Engineer: The target is a STAS domain-containing protein, or one domain of it: MGFKNKYGQVSLYTENNVVIAHFSGYITSGLLRAFKIELCEKIKSLKNQPWAYISDSFDVLAATPEAEKEMIDISHLMKANNCLSSAFVLTSAIAINQMKRILECAKRNVNFSECIFTDLDSAKQFVSHNLKSKQGQLI
The starting minibinder has 86 residues: MGLEELVQEIKKRVNKFSEDQDLKELVLAAIAILADPNRDLRLLKKFAKYIKKVAKEEGIKDEELYEAIDKYIKKVEKLIKEKESQ

Structure prediction before any mutation:
């Protein structure tokens, strides 16, 4: 399932209990509000089971300041709904700095170097390990 | 006129003539990227070209906006060329 506007695109899919969002282009708050609606539907389908999140943002150039604020709210939503692990695939230095600010503002006590990856397969291995462990820390 | 003054002129005209809130957000992002100590000149060029494209698709007829965008792009291209020559 996905959403596209003039500026960017997001599509969501699920592998087991891992929700994966592929973002590309320029991320505006309007795109993220559409993403949030679809994310909420995926969360409902998980029926309170533990899950993990991957933001596959390899193709993201930047987010707007307004989108950063919306991402903070979305991080709170995921934490409140049993998301046990998060990983981020990022290549843009600006996007990496934006994600660092978002996680700090969302008061996620995570080691950023442990949850930022350059490829999707590594991110999948990381979150899958944390889900199986049940002793993994929320990231 | 420098890049900072040009992007402020672009912001002023987008705010005045556009109804697209996402376009207004993109201009704010360009300002934020320009202020970053590690400012990415190629990303700034991509932003400016994209803002111009979207403004034209919206049907904005303010020629001073397009003149400001074109001047901004030329100045960024000159800076990229100077950096690559060093």
């Amino acid at each position: 399932m996905g959403f596209k506007n003039k500026y960017g695109q997001v599509s969501l899919y699920t592998e087991n209990n891992v929700v994966i969002a592929h973002f590309s282009g320029y991320i505006t708050s309007g795109l993220l509000r559409a993403f949030k609606i679809e994310l909420c539907e995926k969360i409902k389908s998980l029926k309170n089971q533990p899950w993990a999140y991957i933001s596959d943002s390899f193709d993201v150039l930047a987010a707007t300041p307004e989108a950063e604020k919306e991402m903070i709210d979305i991080s709170h939503l995921m934490k409140a709904n049993n998301c046990l692990s998060s990983a981020f695939v990022l290549t843009s230095a600006i996007a990496i700095n934006q994600m660092k600010r978002i996680l700090e503002c969302a008061k996620r006590n995570v080691n950023f170097s442990e949850c930022i990856f350059t490829d999707l397969d590594s991110a999948k291995q990381f979150v899958s390990h944390n889900l199986k462990s049940k002793q993994g820390q929320l990231i | 006129m420098g890049l900072e003054e040009l992007v402020q002129e672009i912001k002023k005209r987008v705010n005045k003539f556009s109804e697209d809130q996402d376009l207004k957000e993109l201009v704010l992002a360009a300002i934020a990227i320009l202020a970053d100590p590690n400012r990415d000149l190629r990303l700034l060029k991509k932003f400016a070209k994209y803002i111009k494209k979207v403004a034209k698709e919206e049907g904005i007829k303010d020629e001073e906006l397009y003149e400001a965008i074109d001047k901004y792009i030329k100045k960024v291209e000159k800076l990229i060329k100077e950096k690559e020559s060093q």
Where do they meet?

Analyst: The binder's second and third helices lie against target loops carrying Lys6, Tyr7, Tyr26, Thr28 and Thr64, and reach the target's helical residues Ser29, Pro65, Glu66 and Ile94. All structures and outcomes here come from comparing computed models, not from measurement. The starting design is our reference until a mutant outranks it.

Engineer: Is leucine in place of Asp20 better, worse or the same as the reference?

Analyst: Far worse, by prediction. Asp20, in a binder loop, forms a salt bridge with target Lys6 and a hydrogen bond to target Tyr7. Leucine can make neither, which may be why the mutant has no reliable placement on the target.

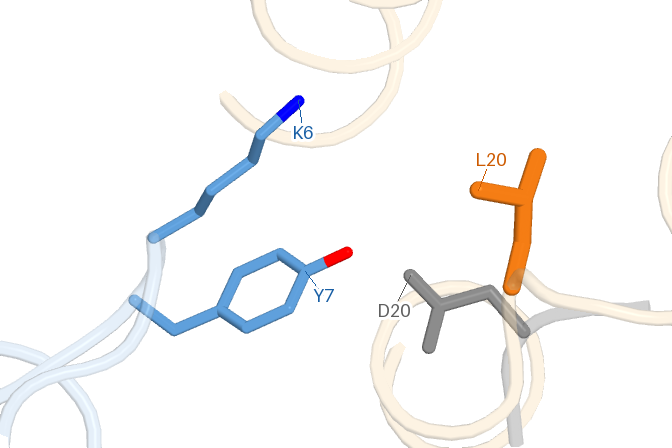
Leucine (orange) in place of Asp20 (gray), with target Lys6 and Tyr7 (blue). Dashes in these pictures mark polar contacts in a single prediction; the text goes by what most predictions agree on, which may be fewer bonds.

Engineer: Does tyrosine in place of Lys46 weaken binding?

Analyst: Yes, it is predicted to. Lys46, on the third helix, only grazes target Tyr26, yet with tyrosine the binder's position becomes uncertain. So light a contact doesn't explain the loss.

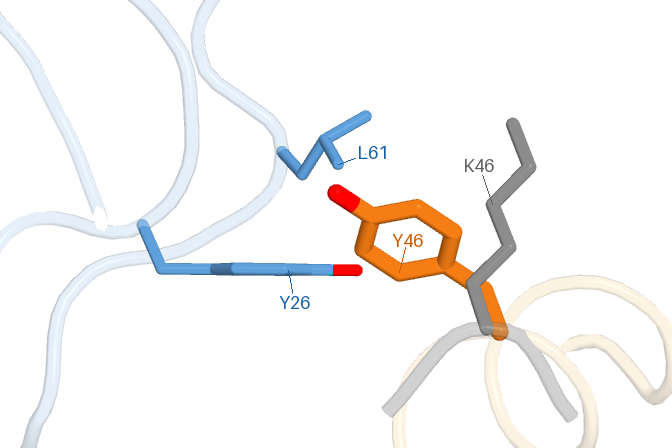
Tyrosine in place of Lys46, overlaid on the earlier pose, with target Tyr26 and Leu61.

Engineer: Is binding diminished with histidine in place of Glu25?

Analyst: Yes, predicted binding is greatly diminished. From the second helix, Glu25 hydrogen-bonds to target Ser29, including its backbone, and Thr64, while lying against Thr64 and the similarly charged Glu66. The mutant finds no convincing fit, probably because a histidine ring cannot reproduce the carboxylate's hydrogen bonds.

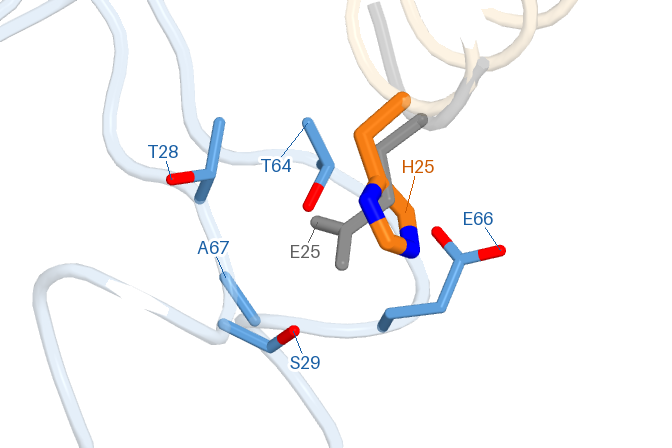
Histidine in place of Glu25, overlaid on the earlier pose, with target Ser29, Thr64 and Glu66.

Engineer: Gain, loss or no change from phenylalanine in place of Leu28?

Analyst: A predicted loss. Leu28, on the second helix, brushes target Pro65 and Glu66. With phenylalanine, the docking is uncertain; perhaps the large hydrophobic ring is hard to accommodate there.

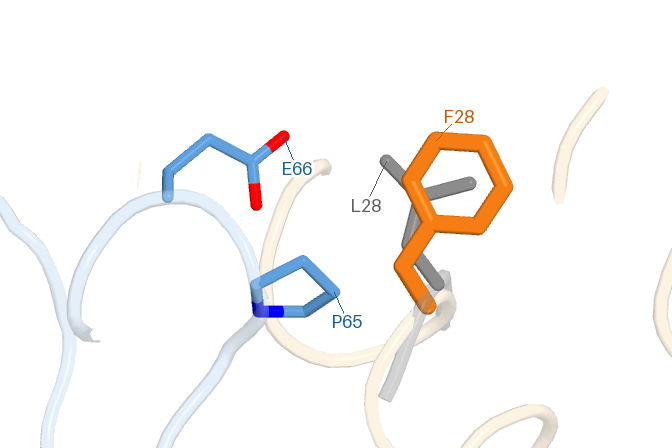
Phenylalanine in place of Leu28, with target Pro65 and Glu66.

Engineer: Is aspartate in place of Leu28 better, worse or the same?

Analyst: Far better in the model, so this mutant becomes the reference. Aspartate rests against target Pro65, which leucine hardly reaches, and binder Asp20 gains packing against target Tyr7. A short polar side chain may let the helix settle more snugly, despite the negative charge of target Glu66 nearby.

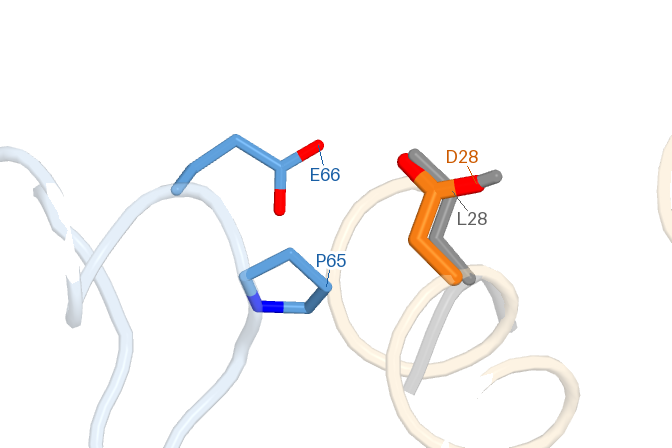
Aspartate in place of Leu28, with target Pro65 and Glu66.

Engineer: Does leucine in place of Asp22 weaken binding?

Analyst: Yes, severely, according to the prediction. Asp22, on the second helix, sits against target Tyr7 and Thr28 and hydrogen-bonds to the threonine. The mutant cannot be placed with confidence. Leucine branches much like aspartate, so the missing polar group is a likely cause.

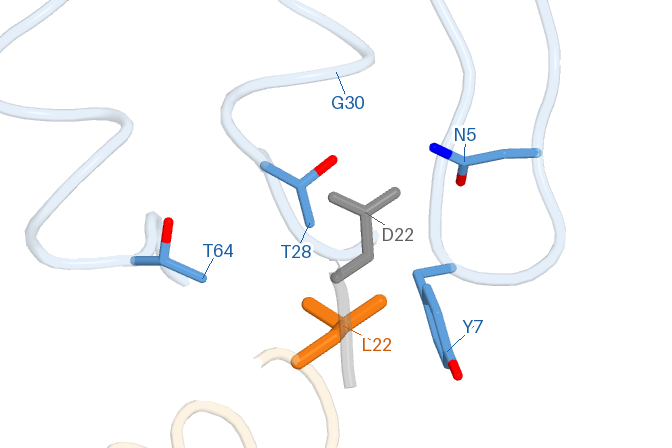
Leucine in place of Asp22, with target Tyr7, Thr28 and Gly30.

Engineer: Is binding diminished with leucine in place of Ala32?

Analyst: Yes, modelled binding is diminished. Ala32, on the second helix, scarcely meets target Pro65, whereas leucine presses against it. The added contact brings no benefit, suggesting that this spot suits a small side chain.

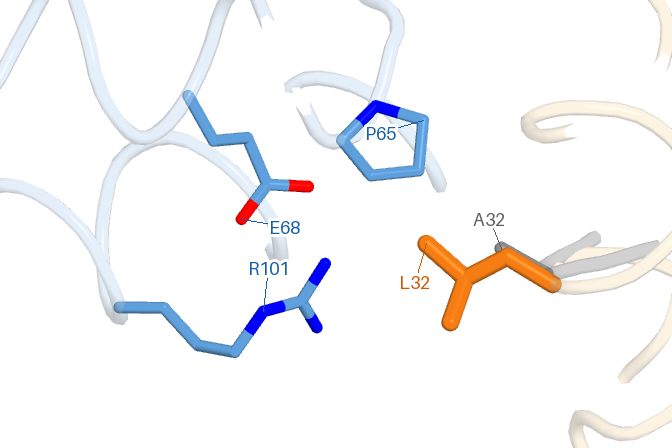
Leucine in place of Ala32, with target Pro65, Glu68 and Arg101.

Engineer: Gain, loss or no change from serine in place of Asp36?

Analyst: A computed loss. Asp36, in a binder loop, leans on target Ile94 in the reference. Serine keeps no consistent contact with the target, possibly because it is too short.

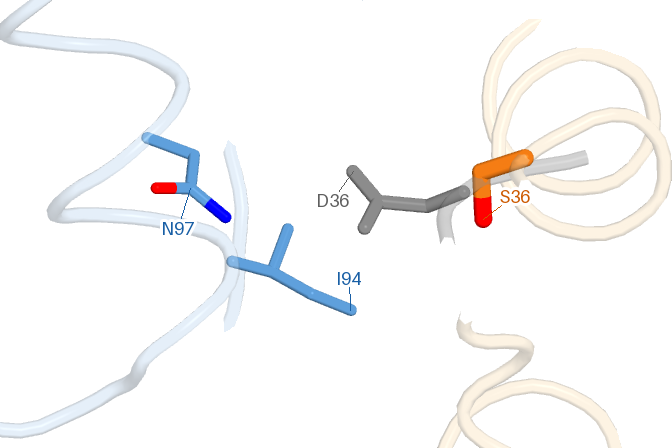
Serine in place of Asp36, with target Ile94 and Asn97.

Engineer: How does valine in place of Asp36 compare with the reference?

Analyst: It is predicted to be far worse. Valine also loses the contact with target Ile94, although a hydrophobic residue might seem a natural partner. Since both replacements fall short, aspartate's charge or its influence on the loop's shape may matter.

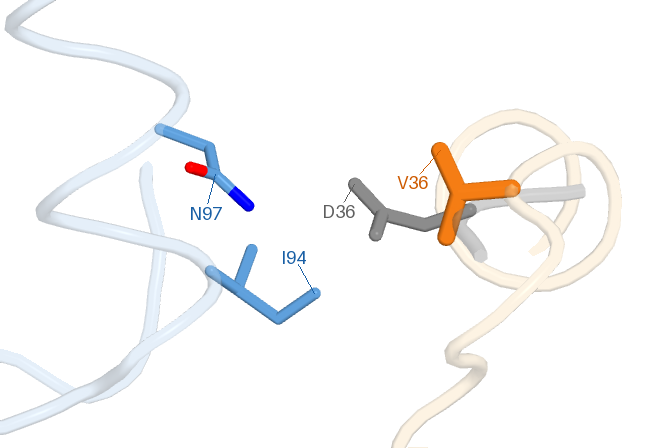
Valine in place of Asp36, with target Ile94 and Asn97.

Engineer: Does glutamate in place of Lys46 weaken binding?

Analyst: Yes, the predicted drop is large. Lysine skims target Tyr26 and Leu61, and glutamate skims only Tyr26. Binder Phe47 also comes away from target Ala62, and binder Tyr50 from target Tyr26, so reversing the charge may unsettle this stretch of the third helix.

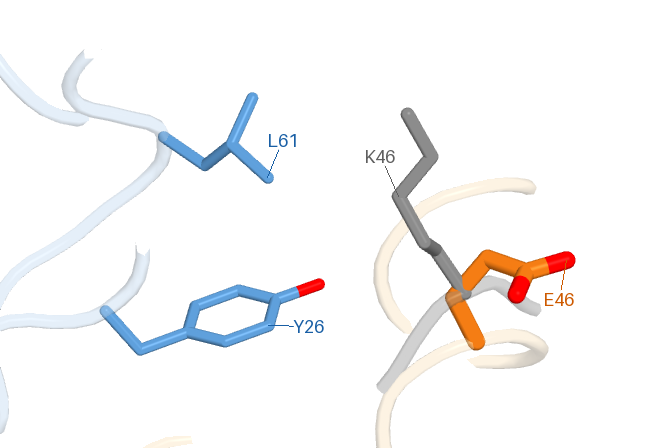
Glutamate in place of Lys46, with target Tyr26 and Leu61.

Engineer: With Asp28 now present, is binding diminished by tyrosine in place of Lys46?

Analyst: Yes, sharply diminished in the model. Lysine's light contacts with target Tyr26 and Leu61 give way to an uncertain binding arrangement. Together with the glutamate result, this suggests a preference for a flexible, positive side chain, though no salt bridge to the target accounts for it.

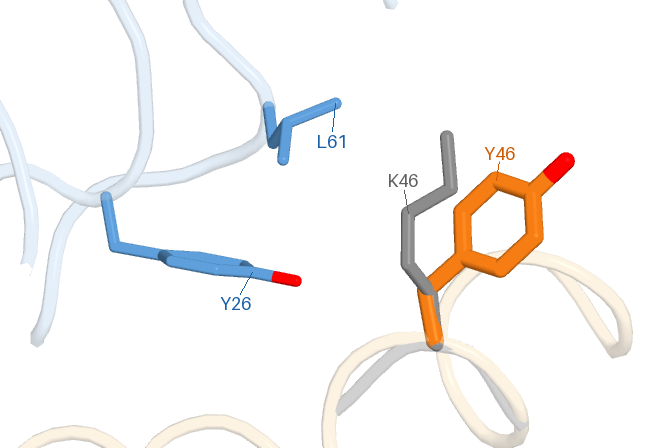
Tyrosine in place of Lys46, overlaid on the earlier pose, with target Tyr26 and Leu61.

Engineer: Gain, loss or no change from glutamine in place of Tyr50?

Analyst: A predicted gain, and Gln50 joins Asp28 in the reference. On the third helix, glutamine preserves tyrosine's hydrogen bond to the backbone of target Lys6 and its contact with target Tyr26, but leaves target Tyr7. The backbone of binder Leu23 now hydrogen-bonds to that Tyr7, while binder Asp20 loses its salt bridge to Lys6. Removing the ring may give the target's Tyr7 room to sit better.

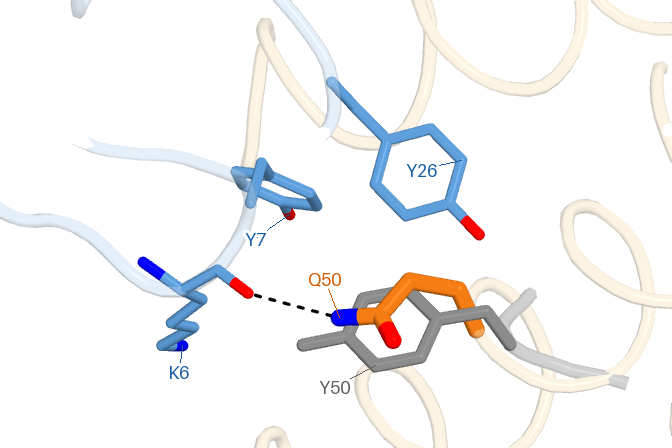
Glutamine in place of Tyr50, with target Lys6, Tyr7 and Tyr26.

Engineer: Is isoleucine in place of Asp28 better, worse or the same?

Analyst: Worse, as computed. Isoleucine retains the contact with target Pro65 and removes the like charge beside target Glu66, so the contacts don't explain the decline. Alongside leucine and phenylalanine, it suggests that bulky hydrophobic residues suit this position less well than aspartate.

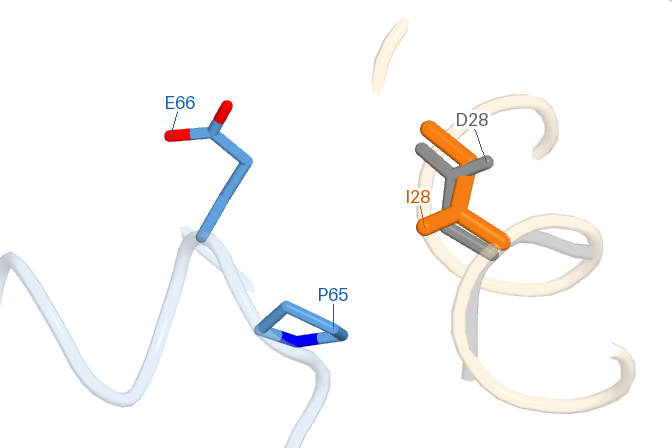
Isoleucine in place of Asp28, with target Pro65 and Glu66.

Engineer: Does methionine in place of Phe47 weaken binding?

Analyst: No, it strengthens predicted binding, and the reference takes on Met47. From the third helix, phenylalanine touches target Tyr26 and Ala62; methionine keeps only Tyr26. Binder Ile33 gains packing against target Ile94, and binder Leu43 against target Tyr26, which binder Gln50 lets go. The more flexible side chain may allow its neighbours to repack.

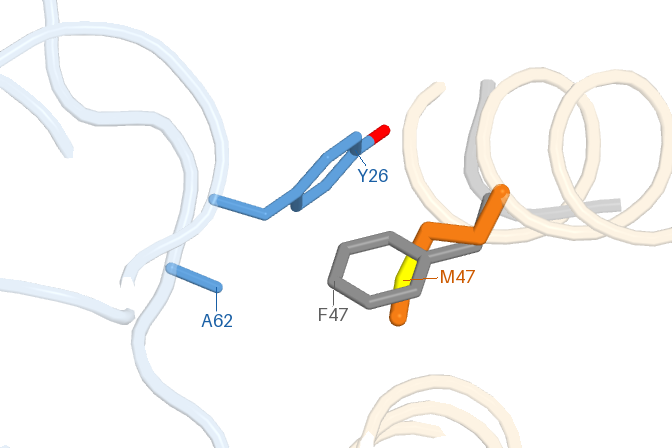
Methionine in place of Phe47, with target Tyr26 and Ala62.

Engineer: Is binding diminished with proline in place of Met1?

Analyst: No, predicted binding is about the same, and the reference stands. Neither residue has a lasting target contact from the binder's N-terminal loop. Binder Lys46 loses its packing against target Leu61, at no evident cost.

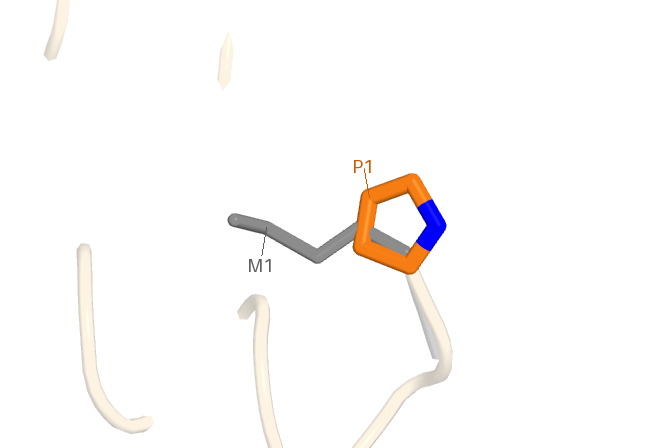
Proline in place of Met1, with no target residue near enough to draw.

Engineer: Gain, loss or no change from tryptophan in place of Glu57?

Analyst: Essentially no predicted change, so the edit isn't kept. Glu57, on the third helix, just reaches target Lys6. Tryptophan lies against that lysine, while binder Lys46 again loses its packing with target Leu61. These shifts may cancel, or both may matter little.

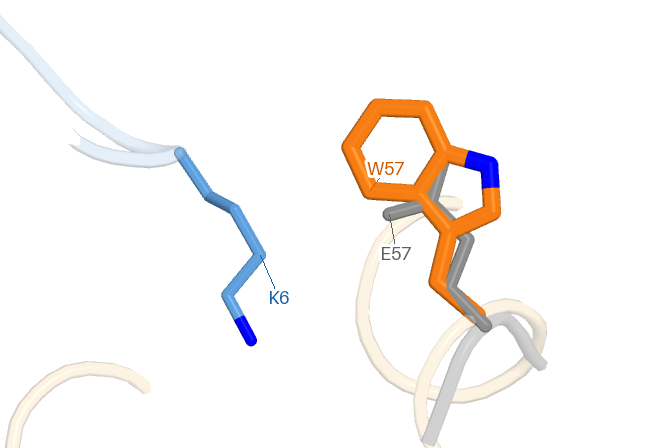
Tryptophan in place of Glu57, with target Lys6.

Engineer: Which design ranks best overall?

Analyst: The one with aspartate in place of Leu28, methionine in place of Phe47 and glutamine in place of Tyr50. It ranks far above the start, with a confidently predicted interface. Its sequence is: MGLEELVQEIKKRVNKFSEDQDLKELVDAAIAILADPNRDLRLLKKMAKQIKKVAKEEGIKDEELYEAIDKYIKKVEKLIKEKESQ

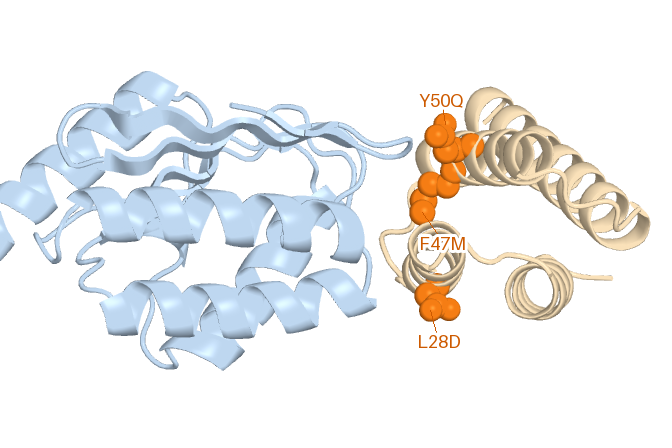
The final complex, with the target pale blue, the binder pale orange and side chains that differ from the start as orange spheres.

Engineer: What does this target want from a binder?

Analyst: The predictions favor carboxylates in and just before the second helix. Binder Asp20 hydrogen-bonds to target Tyr7, binder Asp22 to target Thr28 and the Gly30 backbone, and binder Glu25 to target Ser29 and Thr64. Facing target Pro65, they favor short side chains, Asp28 and Ala32, even with target Glu66 close by. Aspartate is also preferred at binder position 36, near target Ile94.

On the third helix, they favor flexible side chains over aromatic ones at three positions: Lys46 beside target Leu61, Met47 against target Tyr26, and Gln50 bonding to the backbone of target Lys6. Binder Leu23, Leu26, Ala29, Ile33, Leu43 and Val54 supply hydrophobic packing, much of it around the target's Tyr7 and Tyr26, though no mutant tests them.

The models argue against leucine at binder positions 20, 22 or 32, histidine at 25, bulky hydrophobic residues at 28, serine or valine at 36, and glutamate or tyrosine at 46. Enlarging a side chain to add contact, as at 32 or 57, brings no predicted gain.